# Mutations in an antibody Fv designed against a winged helix-turn-helix protein

The target is a winged helix-turn-helix DNA-binding protein from *Enterocloster lavalensis*.

Target sequence: MFRRTAIGTNGISETKNETDDTKETIALSLIRENPAITQKEIKEKMGISLVTVKRLMANLQKSGRIQRKGSSRSGTWQVEEPKD

Starting Fv, numbered sequentially along each chain: VH: EVQLLESGGGLVQPGGSLRLSCAASGFTLSDANSMWVRQAPGKGLEWVSGIYRYIGIAVYADSVKGRFTISRDNSKNTLYLQMNSLRAEDTAVYYCAYAQPDGDDGHVFSIWGQGTMVTVSS VL: DIQMTQSPSTLSASVGDRVTITCRASQSIDDELAWYQQKPGKAPKLLIYKASTLQSGVPSRFSGSGSGTEFTLTISSLQPDDFATYYCQQSADWYTFGQGTKVEIK

Modelled complex:
């Protein structure tokens, strides 16, 4: 599942998760599901261009939300959870 | 023949709700990306919402998040836009548009409906 | 959020004129840009995608160029059928339209 949709009872309040989702949240979910996911796969699943994926991934890494593990070619991503 | 047909527009009070429908014929709606685009009288085009690919990632413009819900019923080959908490600024012609896969991105929106008018007025 | 800015907002021209419309993106969108034509009371019609590829059935007097943040739609010799409003749209980060350029009879 690449997107979580709040399935409506008459209480639309359960849809707040969908309205609060960001590119960052969606990308992190994809990475958690497949830590070896490629930028091309993220592009295909999110419906955004590769330049946007590169920008998104760079920002996530710079802000500490993801970290590359292993080699640059064969490594995987590790998602860092925020400290709340 | 390939067609998209919108329906469900009309006059509604502020705070009210409408559901727009976009029936597709001549092609399978779930095979590509879909979007709703609106145009207020005398104004430009504004993207409202889209569903990307068969699995259906739904995305929304900030102006409608939390109020509008896009959905798709593949058995009826129909795209929907549920519009809640309507405001005067939502007054517009609403178009649906469809992009078939072109072997790469599926972002080439060559198929459009005729539009359905939504008026939000006291 | 990628913002698209068109210029000019309105353009007056005569049949036979060369018309140029520009579109600027707030961030690079590579070549992920489309151009649409819209006439009053009608749905938009796709003219150009991927910045420079003509949609099937679009006359060759239309051309598109650019990449990154700067894009141009050119009509080499304006015809009566070309008086319309033109919109650019980015598809690099979901979708955003420019404000439009109305091409009017001089």
């Amino acid at each position: 599942m690449f997107r979580r949709t709040a399935i409506g009872t008459n209480g639309i309040s359960e849809t707040k998760n969908e309205t609060d989702d960001t590119k960052e949240t969606i990308a992190l979910s994809l990475i958690r599901e497949n830590p070896a996911i490629t930028q091309k796969e993220i592009k295909e699943k999110m419906g955004i261009s590769l330049v946007t994926v590169k920008r998104l991934m760079a920002n996530l890494q710079k802000s500490g939300r993801i970290q590359r593990k292993g080699s640059s070619r064969s490594g995987t991503w590790q998602v860092e959870e925020p400290k709340d | 023949e390939v067609q998209l047909l919108e329906s469900g527009g009309g006059l509604v009070q502020p705070g009210g709700s409408l559901r727009l429908s976009c029936a597709a014929s001549g092609f399978t709606l779930s095979d590509a990306n879909s979007m709703w685009v609106r145009q207020a009288p005398g104004k430009g085009l504004e993207w409202v919402s889209g569903i990307y690919r068969y699995i259906g990632i739904a995305v929304y413009a900030d102006s409608v998040k939390g109020r509008f819900t896009i959905s798709r019923d593949n058995s009826k080959n129909t795209l929907y836009l549920q519009m809640n908490s309507l405001r005067a600024e939502d007054t517009a012609v609403y178009y649906c548009a469809y992009a078939q896969p072109d072997g790469d991105d599926g972002h080439v929106f060559s198929i459009w409906g005729q539009g359905t008018m939504v008026t939000v007025s006291s | 959020d990628i913002q698209m800015t068109q210029s000019p907002s309105t353009l007056s021209a005569s049949v036979g004129d060369r018309v140029t419309i520009t579109c600027r993106a707030s961030q690079s969108i590579d070549d992920e840009l489309a151009w649409y034509q819209q006439k009053p009371g009608k749905a938009p019609k796709l003219l150009i995608y991927k910045a420079s590829t003509l949609q099937s059935g679009v006359p060759s007097r239309f051309s598109g160029s650019g990449s990154g943040t700067e894009f141009t739609l050119t009509i080499s010799s304006l015809q009566p059928d070309d008086f319309a409003t033109y919109y650019c749209q980015q598809s690099a980060d979901w979708y955003t339209f420019g404000q439009g350029t109305k091409v009017e009879i001089k």

All structures and binding outcomes described here are computational predictions, not measurements.

## 1. Heavy-chain p.Tyr52Trp

Heavy-chain Tyr52, in CDR-H2, hydrogen-bonds to the target's Glu44 backbone and rests against Lys45, Met46 and Gly47. The predicted verdict on this mutant is an improved binder, and it becomes the parent.

Tryptophan covers target Met46 and Gly47 and bonds to the Met46 backbone, which its indole may be better placed to reach. The pose shifts, and light-chain Gln27 and Trp94 lose packing against target Arg55 and Ile26, respectively.

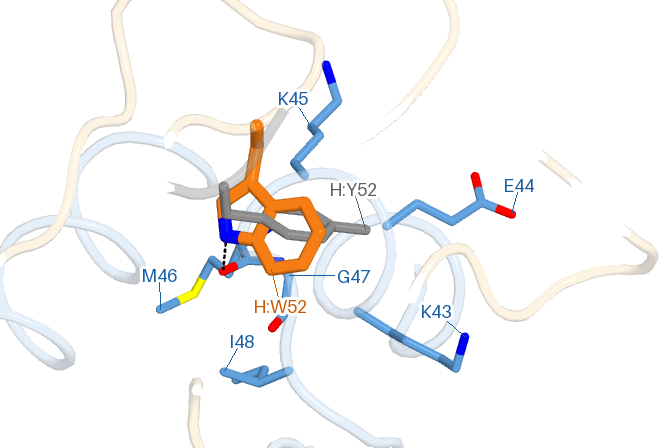
Heavy-chain p.Tyr52Trp, with the old side chain gray, the new one orange and target Lys43 through Ile48 blue. In every panel, a dashed line is a polar contact in that particular model; the discussion ignores those that don't recur across predictions.

## 2. Heavy-chain p.Asp104Asn + light-chain p.Asp93Gly

Heavy-chain Asp104 (CDR-H3) has no persistent contact, while light-chain Asp93 (CDR-L3) salt-bridges to target Lys23 and touches Thr52. Given these mutations, binding is expected to fall short of the parent's.

No reliable pose emerges. Losing the salt bridge is a plausible cause, though neither mutation is tested alone.

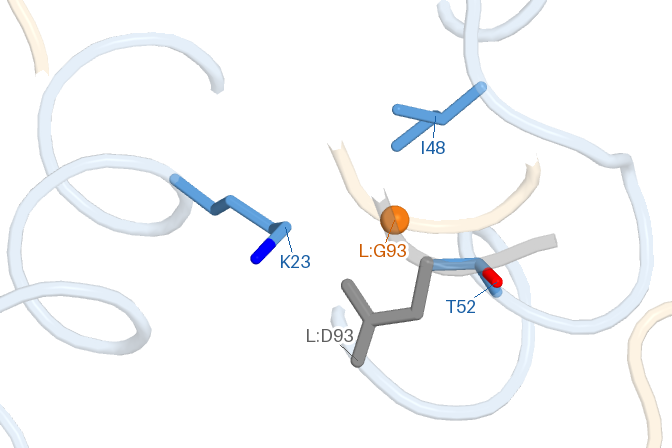
Light-chain p.Asp93Gly with target Lys23, Ile48 and Thr52.

## 3. Heavy-chain p.Leu29Ile + p.Trp52Gly

Heavy-chain Leu29 (CDR-H1) makes no lasting contact, whereas Trp52 covers target Met46 and Gly47. In the prediction, this mutant looks like a far worse binder than the parent.

It cannot be placed with confidence, perhaps because glycine leaves that patch uncovered, although position 29 may contribute.

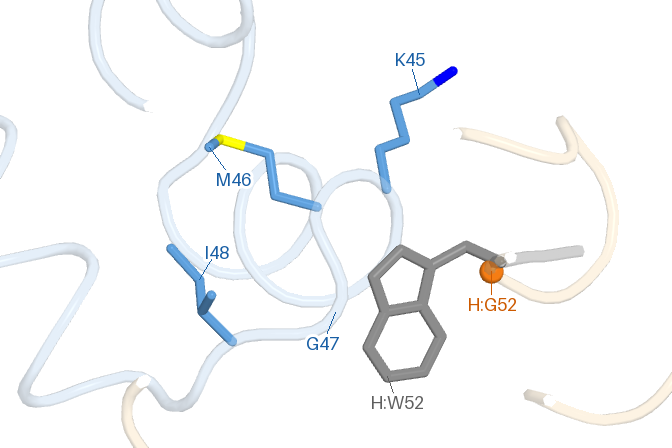
Heavy-chain p.Trp52Gly, overlaid on the parent's pose, with target Lys45 through Ile48.

## 4. Heavy-chain p.Tyr54Ile + p.Gly56Asp + p.Ile57Leu

In CDR-H2, Tyr54 and Ile57 lie against target Lys45, and Gly56 grazes target Ser13. This combination is predicted to strengthen binding and is carried forward.

In a shifted pose, Ile54 meets target Glu44 and Lys45, Leu57 reaches target Ile26 and Met46, and Asp56 has no steady partner. Leucine's hydrophobic contacts may help, but the credit cannot be divided.

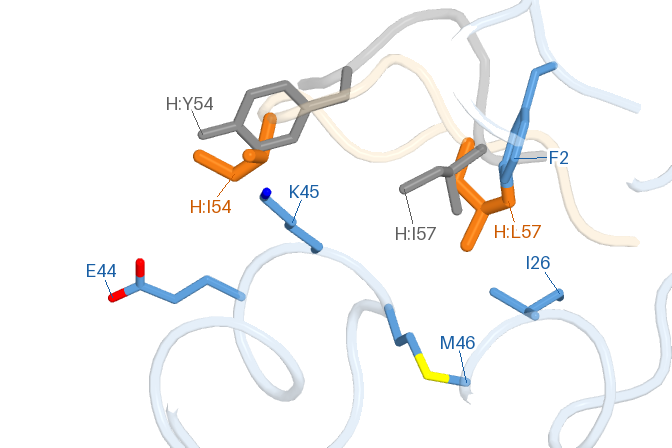
Heavy-chain p.Tyr54Ile + p.Ile57Leu, the old binder overlaid on the new pose, with target Phe2, Ile26 and Glu44 through Met46.

## 5. Heavy-chain p.Trp52Tyr + p.Asp56Gly + light-chain p.Asp93Leu

Heavy-chain Trp52 bonds to the target's Met46 backbone, heavy-chain Asp56 lacks stable contacts, and light-chain Asp93 pairs with target Lys23. The model indicates greatly impaired binding.

The pose is uncertain. Both heavy-chain mutations restore previously tolerated residues, so suspicion falls on leucine, which cannot balance the lysine's charge.

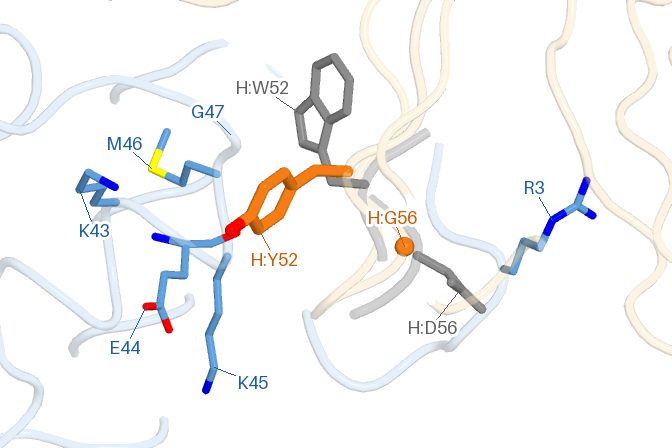
Heavy-chain p.Trp52Tyr + p.Asp56Gly, overlaid on the parent's pose, with target Arg3 and Lys43 through Gly47.

## 6. Light-chain p.Trp94Asn

Trp94, in CDR-L3, lies against target Lys23 and Ile48 and hydrogen-bonds to the Met46 backbone. For this mutation, the computed binding verdict is strongly unfavorable.

No dependable complex results. Asparagine can donate a hydrogen bond but probably cannot replace the indole's reach and broad nonpolar surface.

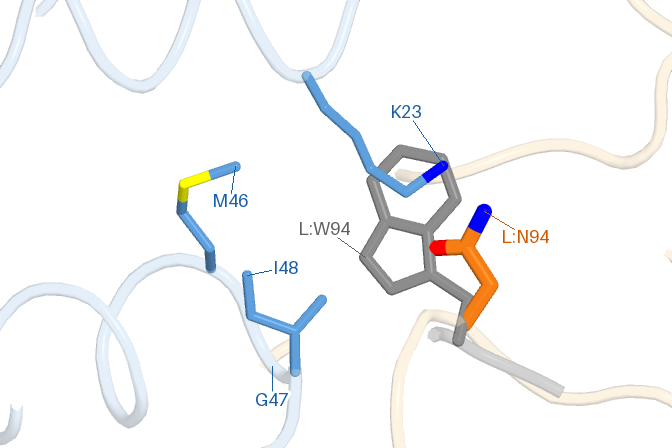
Light-chain p.Trp94Asn, overlaid on the parent's pose, with target Lys23 and Met46 through Ile48.

## 7. Heavy-chain p.Leu57Glu + p.His107Asn

Heavy-chain Leu57 contacts target Ile26 and Met46, and His107 (CDR-H3) touches target Gly47. The predicted verdict is a severely impaired binder.

Its contacts are unresolved. A carboxylate beside hydrophobic side chains is likely costly, and losing the histidine ring may also matter.

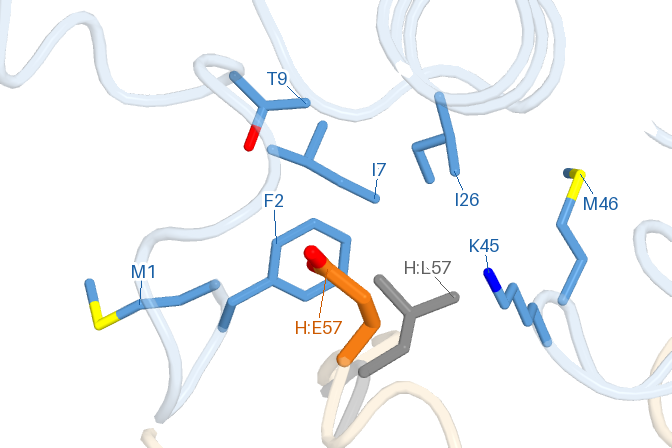
Heavy-chain p.Leu57Glu, overlaid on the parent's pose, with target residues including Phe2, Ile26 and Met46.

## 8. Heavy-chain p.Leu57Phe + p.Ala58Tyr

Heavy-chain Leu57 sits against target Ile26 and Met46, while its CDR-H2 neighbor Ala58 has no regular partner. Given this pair, the mutant is expected to bind less well than the parent.

Phe57 keeps both contacts and Tyr58 reaches target Gly8 as the pose shifts. The contacts do not explain the decline.

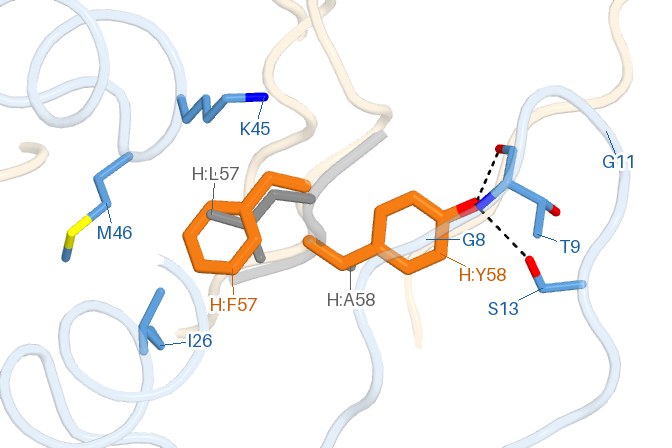
Heavy-chain p.Leu57Phe + p.Ala58Tyr, the old binder overlaid on the new pose, with target residues including Gly8, Ile26 and Met46.

## 9. Light-chain p.Asp93Glu

Light-chain Asp93 touches target Thr52 and salt-bridges to Lys23. As modelled, the mutant looks like neither a better nor a worse binder, so the parent stays.

Glutamate preserves these contacts despite a shifted pose, suggesting that charge matters more here than length.

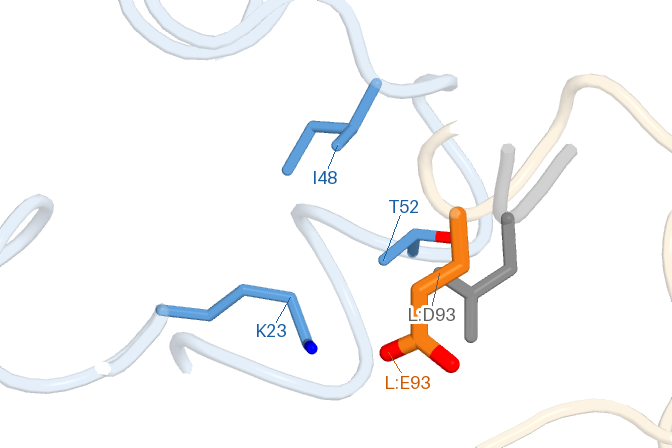
Light-chain p.Asp93Glu with target Lys23, Ile48 and Thr52.

## 10. Heavy-chain p.Ile54Trp + light-chain p.Asp30Leu + p.Ala92Tyr

Heavy-chain Ile54 contacts target Glu44 and Lys45. Light-chain Asp30 (CDR-L1) touches target Val51, and the backbone of Ala92 (CDR-L3) hydrogen-bonds to target Ser49 and Thr52. These mutations are predicted to weaken binding sharply.

No trustworthy pose is found. Tyrosine may crowd the close backbone approach, though either other mutation could be responsible.

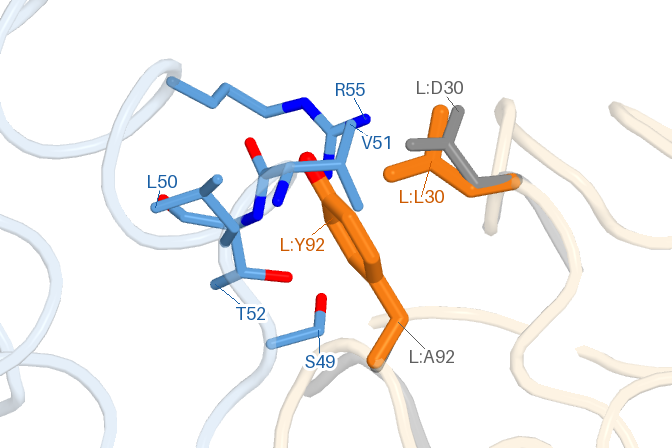
Light-chain p.Asp30Leu + p.Ala92Tyr, overlaid on the parent's pose, with target Ser49 through Thr52 and Arg55.

## 11. Heavy-chain p.Trp52Ile + light-chain p.Ala92Ser

Heavy-chain Trp52 covers target Met46 and Gly47, bonding to the former's backbone, while light-chain Ala92 engages target Ser49 and Thr52 through its own backbone. The model indicates improved binding, and this mutant becomes the parent.

Ser92 adds side-chain hydrogen bonds to both partners, and Ile52 keeps the packing without the indole's bond. The pose shifts, separating heavy-chain Leu57 and His107 and light-chain Glu32 from target Met46, Gly47 and Ser49, respectively. The small hydroxyl may outweigh these losses, but its effect is not isolated.

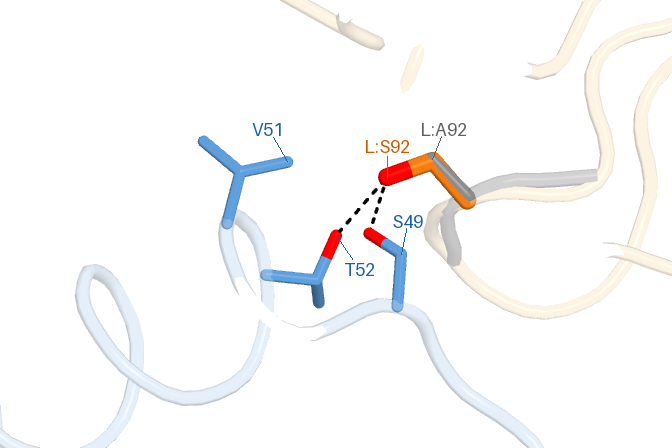
Light-chain p.Ala92Ser, the old binder overlaid on the new pose, with target Ser49, Val51 and Thr52.

## 12. Heavy-chain p.Ile52Phe

Heavy-chain Ile52 rests against target Met46 and Gly47. Here the computed binding verdict is neutral, and isoleucine stays.

Phenylalanine covers the same residues. In the adjusted pose, heavy-chain Leu57 and light-chain Glu32 regain target Met46 and Ser49, but heavy-chain Asp105 loses its packing and salt bridge with target Lys43. These changes may cancel.

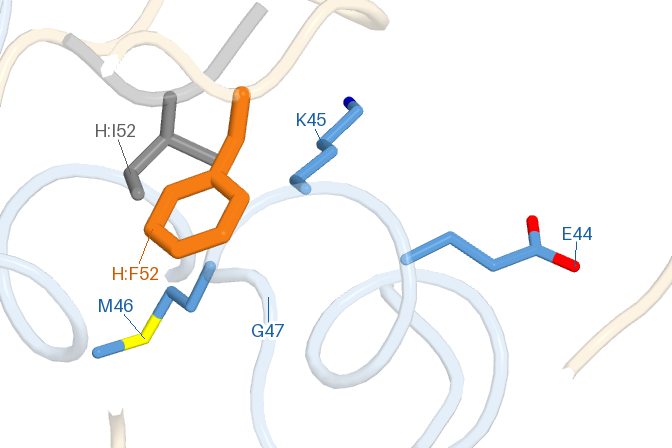
Heavy-chain p.Ile52Phe with target Glu44 through Gly47.

## 13. Light-chain p.Ser28Ala

Ser28, in CDR-L1, hydrogen-bonds through its backbone to target Arg55. Given this mutation, binding is expected to equal the parent's, and serine is retained.

The bond survives a pose shift, and heavy-chain Leu57 regains target Met46. The hydroxyl appears dispensable, as befits a backbone contact.

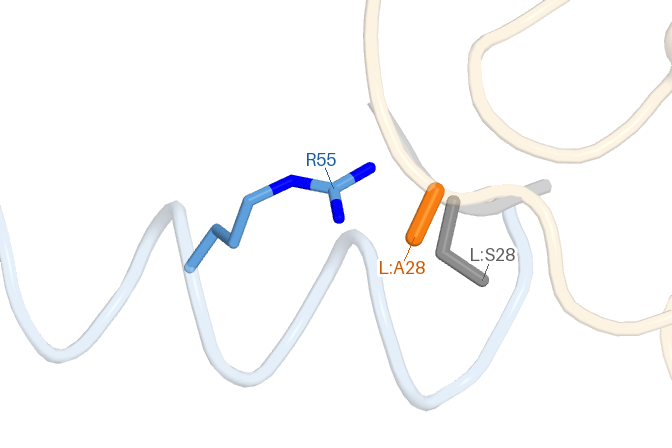
Light-chain p.Ser28Ala with target Arg55.

## 14. Heavy-chain p.Ile51Tyr + light-chain p.Asp30Tyr + p.Asp93Asn

Heavy-chain Ile51 (CDR-H2) only brushes target Thr5, while light-chain Asp30 touches target Val51 and light-chain Asp93 pairs with target Lys23. In the prediction, this mutant looks like a much poorer binder than the parent.

Its placement is unreliable. Asparagine keeps aspartate's size but not its charge, again implicating the salt bridge, although two bulky tyrosines confound the comparison.

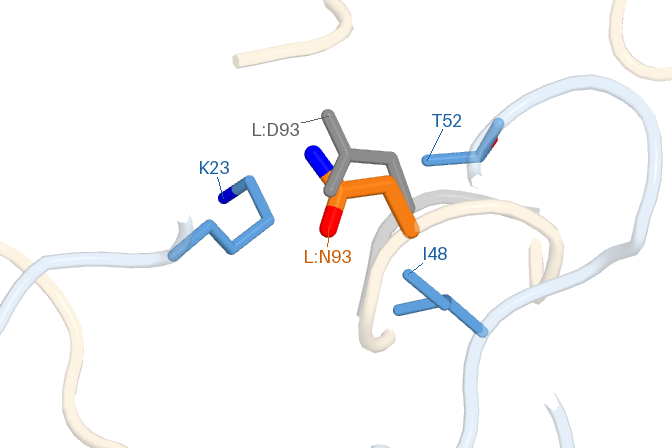
Light-chain p.Asp93Asn, overlaid on the parent's pose, with target Lys23, Ile48 and Thr52.

## 15. Heavy-chain p.Leu57Tyr + light-chain p.Ser28Tyr + p.Trp94Tyr

Heavy-chain Leu57 now contacts target Phe2 and Ile26, and light-chain Ser28 bonds to target Arg55. Light-chain Trp94 engages target Lys23, Ile26, Ile48 and the Met46 backbone. This combination is predicted to weaken binding.

The pose shifts. Tyr57 trades target Phe2 for Asp21, Tyr28 adds target Val51, and Tyr94 loses only target Ile26. Heavy-chain Asp56 and light-chain Glu32 gain target Ile7 and Ser49, while heavy-chain Lys65 loses its bond to target Asp21 and heavy-chain Asp105 its packing against target Lys43. Poorer hydrophobic fit at positions 57 and 94 may be responsible.

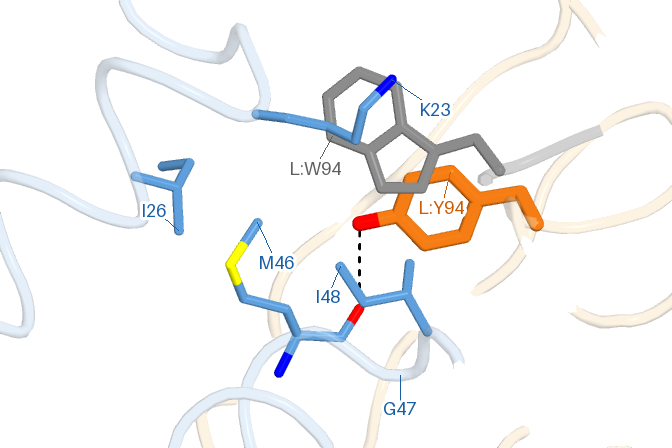
Light-chain p.Trp94Tyr with target Lys23, Ile26 and Met46 through Ile48.

## 16. Heavy-chain p.Ala58Tyr + light-chain p.Gln27Tyr + p.Ser92Asn

Heavy-chain Ala58 now touches target Thr15. Light-chain Gln27 (CDR-L1) hydrogen-bonds to target Arg55, and light-chain Ser92 to target Ser49 and Thr52. The model indicates severely impaired binding.

No convincing pose emerges. All three side chains grow, possibly disrupting these close contacts, but their effects cannot be separated.

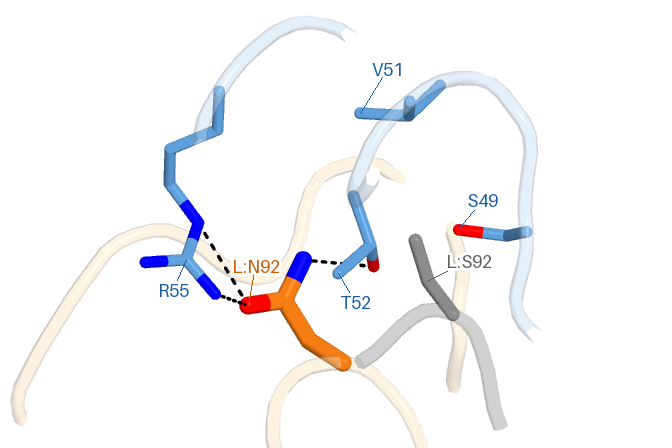
Light-chain p.Ser92Asn with target Ser49, Val51, Thr52 and Arg55.

## Final design and the target's preferences

The best design is mutant 11, carrying heavy-chain p.Tyr52Ile + p.Tyr54Ile + p.Gly56Asp + p.Ile57Leu + light-chain p.Ala92Ser. It is predicted to bind far better than the starting Fv, with moderate confidence in its interface.

Final sequence: VH: EVQLLESGGGLVQPGGSLRLSCAASGFTLSDANSMWVRQAPGKGLEWVSGIIRIIDLAVYADSVKGRFTISRDNSKNTLYLQMNSLRAEDTAVYYCAYAQPDGDDGHVFSIWGQGTMVTVSS VL: DIQMTQSPSTLSASVGDRVTITCRASQSIDDELAWYQQKPGKAPKLLIYKASTLQSGVPSRFSGSGSGTEFTLTISSLQPDDFATYYCQQSSDWYTFGQGTKVEIK

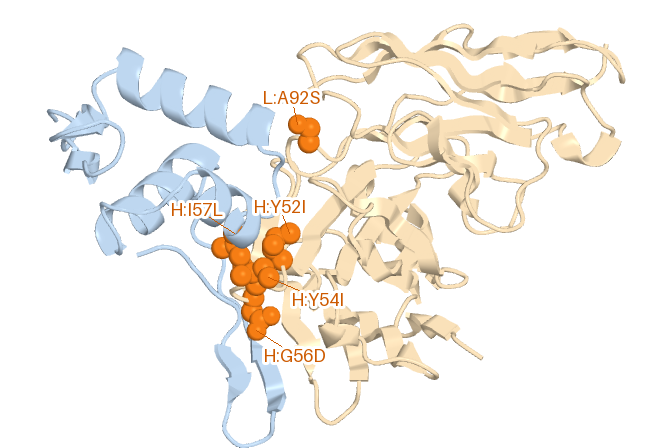
The final complex, with the target pale blue, the binder pale orange and side chains differing from the start as orange spheres.

The predictions favor a CDR-L3 with a small residue at light-chain 92, preferably serine, facing target Ser49 and Thr52, an acid at 93 for target Lys23, and tryptophan at 94 against target Lys23, Ile26 and Ile48. Nearby, light-chain Gln27 and the Ser28 backbone hold target Arg55, and heavy-chain Asp105 pairs with target Lys43.

In CDR-H2, they favor hydrophobic side chains: isoleucine or phenylalanine at heavy-chain 52 over target Met46 and Gly47, isoleucine at 54 against target Glu44 and Lys45, and leucine at 57 near target Phe2 and Ile26.

They most directly disfavor replacing light-chain Trp94 with a small polar residue. On evidence from combined mutations only, they also disfavor neutralizing light-chain 93, putting bulk at light-chain 30 or 92, and placing glycine at heavy-chain 52, an acid or aromatic ring at 57, or tyrosine at 58.